The target is the N-terminal domain of a gammaproteobacterial protein annotated as a tRNA uridine(34) hydroxylase. The site is a set of strands and their neighboring loops, where aromatic and small side chains mix with charged ones. The binder is a nanobody of 124 residues.

Target sequence: MTTTLQTPPIVVAALYKFVTLSDFEALREPLRQTMLDNDVKGTLLLAKEGINGTVAGSREGIDGLLAWLTADPRLADIDHKESYCDETPFYRTKVKLKRDRHVRRARYRSQRHCRYLC

Starting nanobody: DVQLVESGGGLVHPGGSLRLSCAASGRTDSIATMGWFRQAPGKDREFVAAIYRRSGRTYYADSVQGRFTISRDNDKNSVYLQMNSLKPEDTAVYYCAAISATRYDGGYDFDFYWGRGTQVTVSS

Residues are numbered sequentially along each chain, not by an antibody scheme. Every structure and outcome here is computed, and nothing has been measured. Each mutant is made from, and compared with, the best design so far, called the template. Substitutions are always in the binder.

We begin with Y59F and Y104K. In CDR2, Y59 lies against target K17 and F18 and hydrogen bonds to the F18 backbone. In CDR3, Y104 touches target R109 and S110, hydrogen bonding to the latter. The predicted effect is neutral, and the template stays. F59 meets target K17 and D77 without the hydrogen bond, and K104 brings a positive charge near target R109. New contacts elsewhere, including a salt bridge from binder R45 to target E49, may offset these costs.

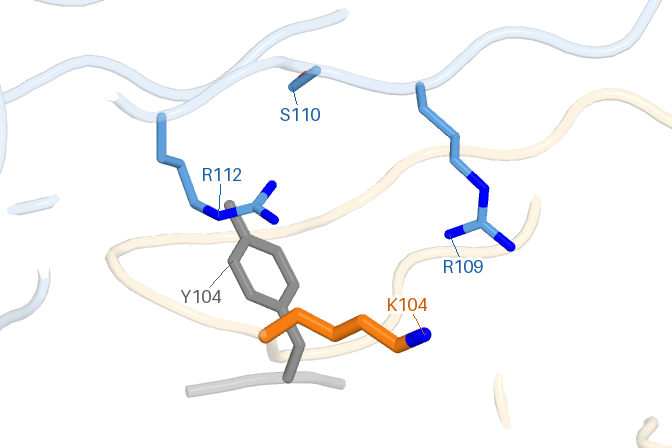
Y104K near target R109, S110 and R112, with the old side chain in gray, the new one in orange and target residues in blue. Throughout, dashed lines are the polar contacts of just the one model drawn; the text goes by what most predictions agree on, which may be fewer bonds.

Next, Y59F is paired with A101K, at a CDR3 alanine with no steady target contact. This mutant is inferior by the score and is dropped. It has no reliable modelled pose. Since Y59F was tolerated in the previous pair, suspicion falls on the long, charged lysine, though it is not tested alone.

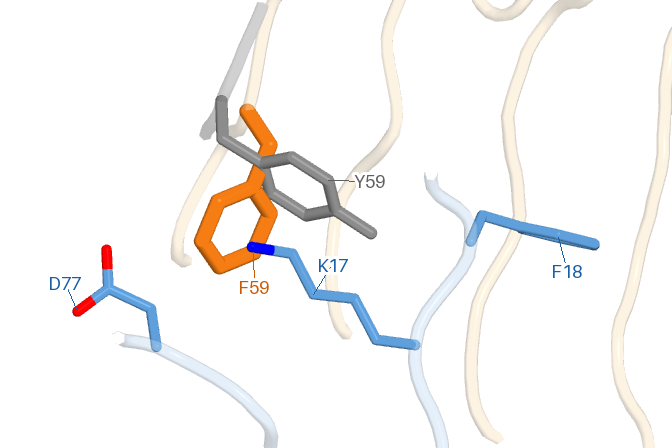
Y59F with target K17, F18 and D77.

T33S removes a methyl group from a CDR1 threonine that rests against target F18. It is predicted to destabilize the complex, and the binder can no longer be placed with confidence. The branched threonine probably fills space beside the ring that serine leaves empty.

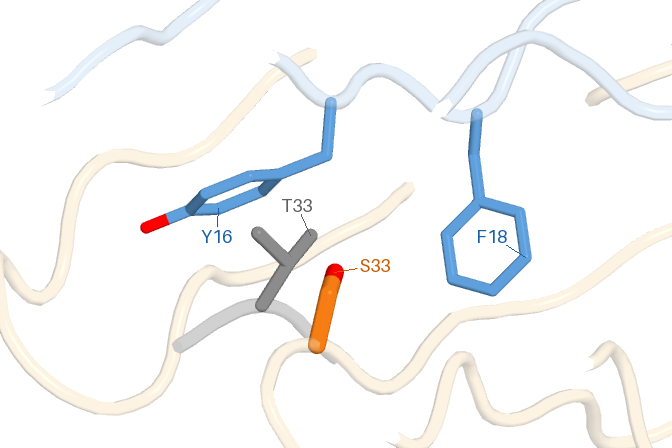
T33S beside target Y16 and F18.

Y113I replaces a CDR3 tyrosine that only grazes target V103. The substitution is predicted to be tolerated, but brings no gain and is not kept. Isoleucine finds no lasting partner, suggesting that the ring contributes little.

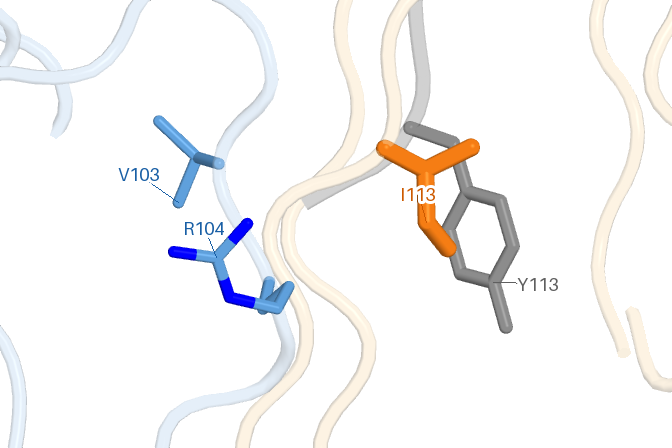
Y113I near target V103 and R104.

T33Y puts a large ring in place of the threonine against target F18. The predicted effect is strongly negative, with no dependable pose. Taken with T33S, this suggests a closely fitted space, which serine underfills and tyrosine overcrowds.

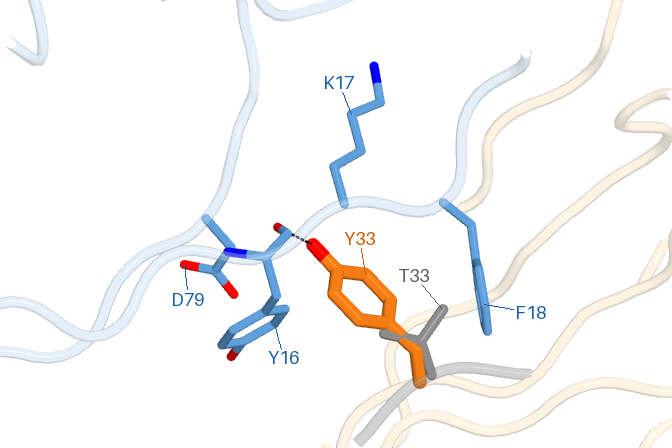
T33Y among target Y16, K17, F18 and D79.

A50I enlarges a CDR2 alanine that lightly touches target F18. It is predicted to be severely damaging, and no convincing complex emerges. There is probably too little room for a branched side chain here.

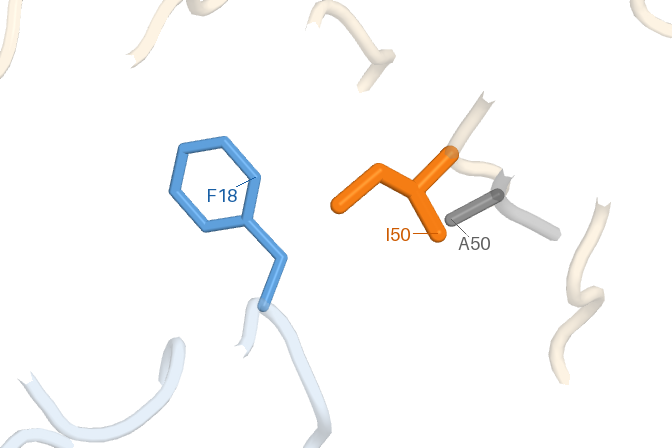
A50I next to target F18.

F112P changes a CDR3 phenylalanine that contacts target F18, N52 and R101. The mutant is far inferior by the score, and its placement is uncertain. Proline removes the aromatic surface and restricts the backbone, and either could disturb the packing around target F18.

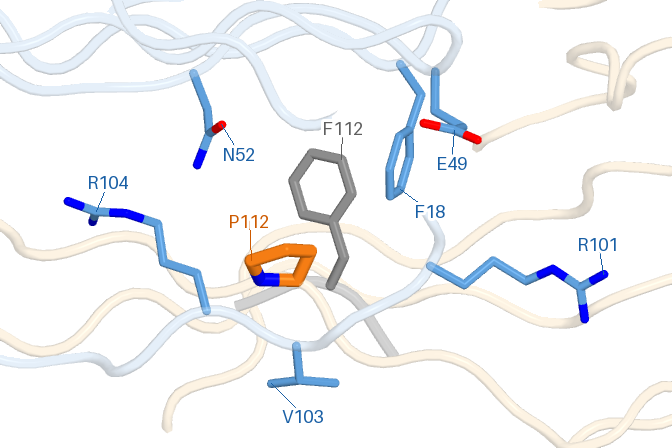
F112P with target F18, E49, N52 and R101.

D105A and F110I come together in CDR3. D105 brushes target R109, R112 and Y116, while F110 sits against target A14, Y16 and N52. The pair is predicted to stabilize the complex greatly, and this mutant becomes the template. A105 only skims target Y116 and C118. I110 keeps the partners of the phenylalanine and adds a hydrogen bond from its backbone to target N52. Elsewhere, binder A101 reaches target K81 and binder R45 pairs with target E49. A smaller hydrophobic residue may let the loop settle against the strands, but the credit cannot be divided between the two substitutions.

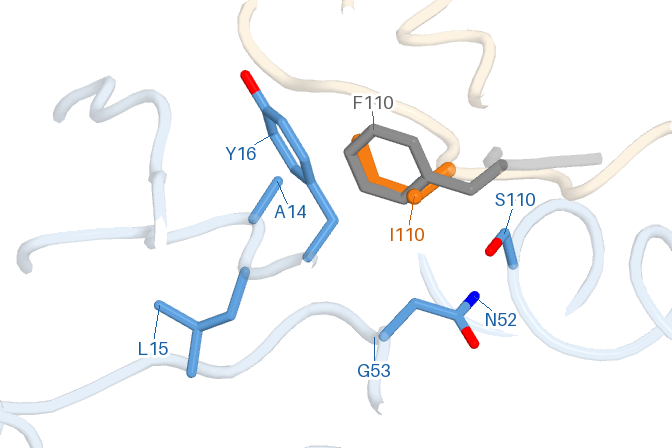
F110I among target A14, Y16 and N52.

D111W and F112I alter neighbors in CDR3, where D111 touches target R107 and F112 lies against target F18, N52 and R101. The pair is predicted to destabilize the complex badly and is discarded. No trustworthy pose is available to inspect. Both mutants lacking the ring at 112 fare poorly, which hints that it matters, although the bulky tryptophan could also be responsible.

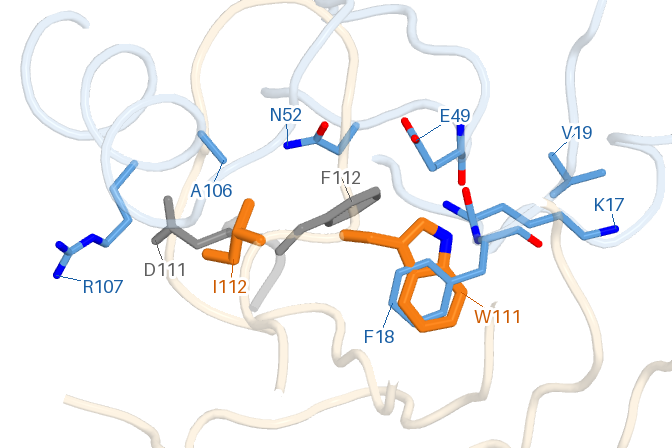
F112I and D111W laid onto the earlier design's pose, with target F18, N52 and R107.

G107Y adds a side chain to a CDR3 glycine that just reaches target S83. It is predicted to be advantageous and joins the template. The tyrosine lies against target V12, T54, P89 and F90. This largely nonpolar patch offers surface that glycine cannot cover, and burying it is the likely source of the gain.

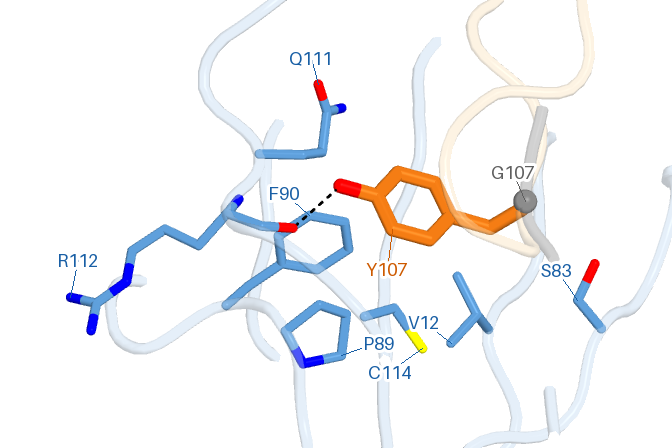
G107Y with target V12, S83, P89 and F90.

Y52R replaces a CDR2 tyrosine that touches target D79 and hydrogen bonds to the backbone of target D77. The predicted effect is positive, and the substitution is carried forward. Yet the arginine makes only glancing contact with D79, and binder R57 loses its salt bridge to D77. A positive charge may suit this acidic neighborhood, but the contacts do not explain the gain.

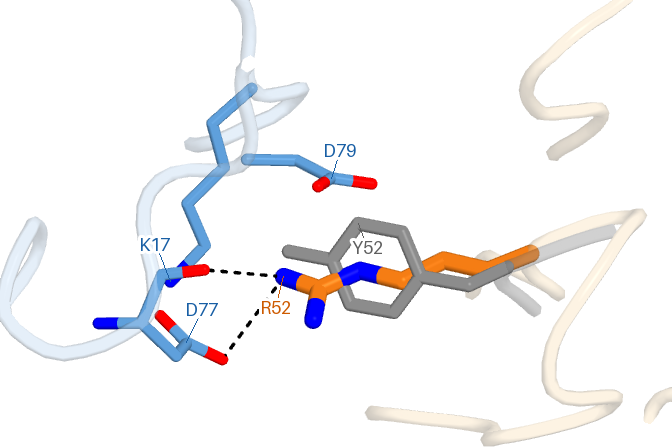
Y52R near target K17, D77 and D79.

D111S removes a CDR3 aspartate that now forms a salt bridge with target R107. The score is essentially unchanged, so the template stands. Serine lightly touches target N52, R104 and R105, and the bridge from binder D109 to target R109 also disappears. These ion pairs seem dispensable, perhaps because water competes for the charges.

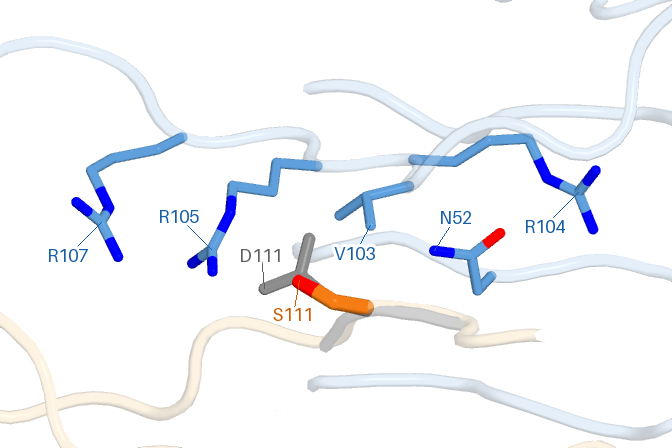
D111S with target N52, R104, R105 and R107.

Y107F takes the hydroxyl from the binder tyrosine lying on target V12, T54, P89, F90 and C114. It is predicted to be tolerated, without displacing the template. Phenylalanine retains these partners except C114, so nonpolar packing appears to matter more than the hydroxyl.

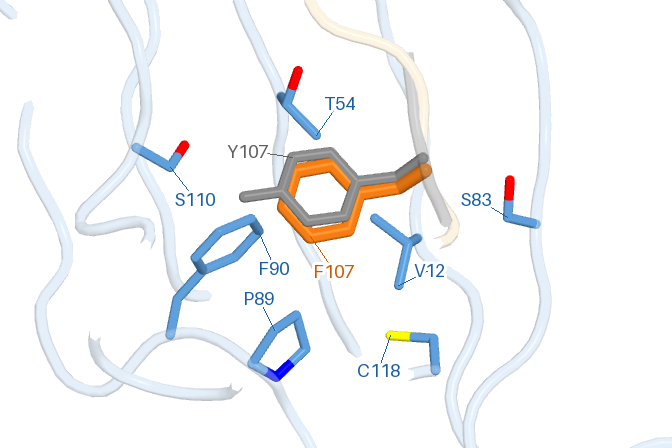
Y107F with target V12, T54, P89 and F90.

Y104F makes the same chemical change at the CDR3 tyrosine resting on target R109. The predicted effect is neutral, and the tyrosine is retained. Phenylalanine rests on the same arginine, so this hydroxyl also seems to add little.

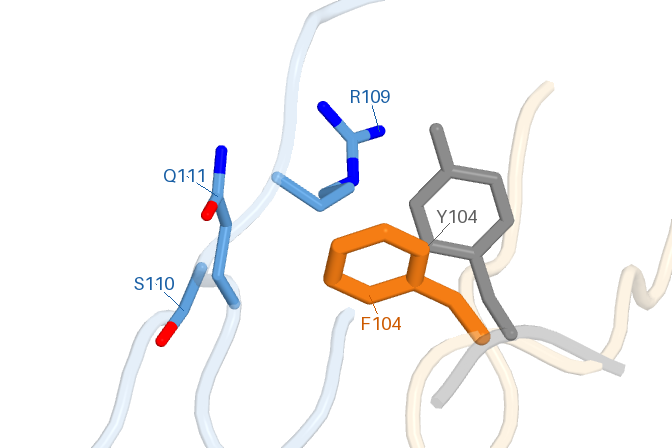
Y104F beside target R109, S110 and Q111.

Y104N and Y107I remove both rings, one from target R109 and the other from the patch around target V12 and P89. The mutant is level with the template by the score and is not adopted. N104 has no steady partner, while I107 still touches target V12, P89 and C114. Position 104 thus looks permissive, and an aliphatic side chain apparently can serve at 107.

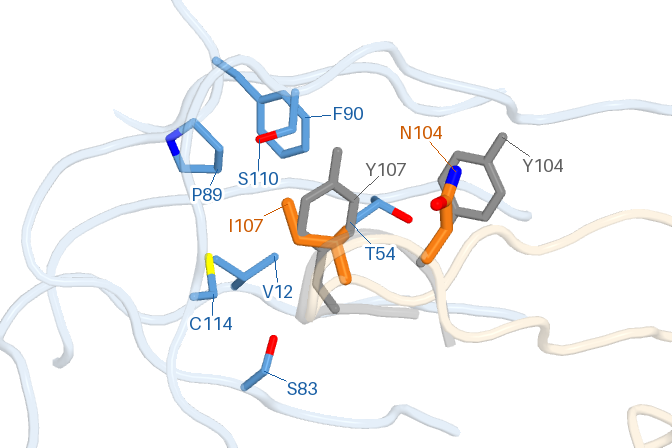
Y107I and Y104N, with target V12, T54, P89, F90 and C114.

I99P changes a CDR3 isoleucine that lies along target Y16, K17 and F18. It is predicted to be highly damaging, leaving no credible pose, and is rejected. Proline probably both sacrifices this packing and distorts the base of the loop.

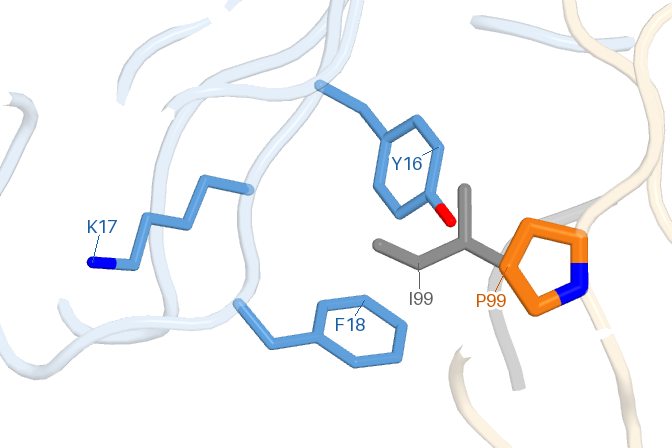
I99P with target Y16, K17 and F18.

The best design overall carries Y52R, D105A, G107Y and F110I. It is far superior to the start by the score, and its interface is predicted with confidence.

Final nanobody: DVQLVESGGGLVHPGGSLRLSCAASGRTDSIATMGWFRQAPGKDREFVAAIRRRSGRTYYADSVQGRFTISRDNDKNSVYLQMNSLKPEDTAVYYCAAISATRYAGYYDIDFYWGRGTQVTVSS

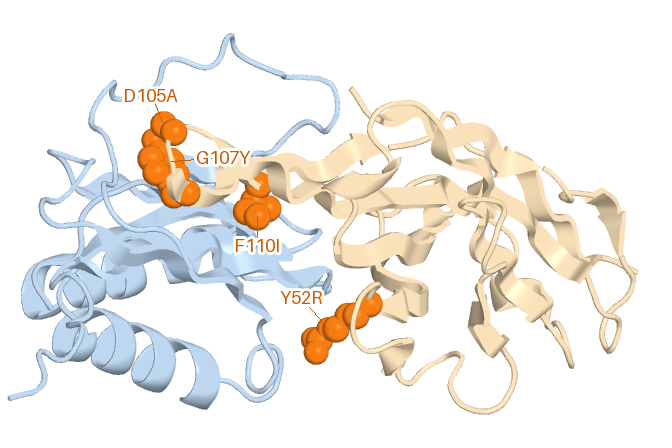
The whole final complex, with the target in pale blue, the binder in pale orange and side chains that differ from the start as orange spheres.

The predictions favor a close nonpolar fit around target Y16 and F18. Binder T33, I99 and F112 pack here, with support from framework F37 and F47. The preferred side chains are threonine at 33, small alanine at 50, isoleucine at 99 and probably an aromatic ring at 112. Further along CDR3, the predictions favor isoleucine at 110 against target A14, Y16 and N52, judged only together with alanine at 105. Position 107 benefits from a sizeable hydrophobic side chain on the patch around target V12 and P89, whether tyrosine, phenylalanine or, as tested alongside Y104N, isoleucine. Arginine is preferred to tyrosine at 52, for reasons that remain unclear.

Binder positions 104 and 113 look forgiving, and 111 accepts serine in place of its salt bridge. The changes to avoid are shrinking or enlarging residue 33, adding bulk at 50, placing proline at 99 or 112 and, less certainly, lysine at 101 or the combination of D111W and F112I.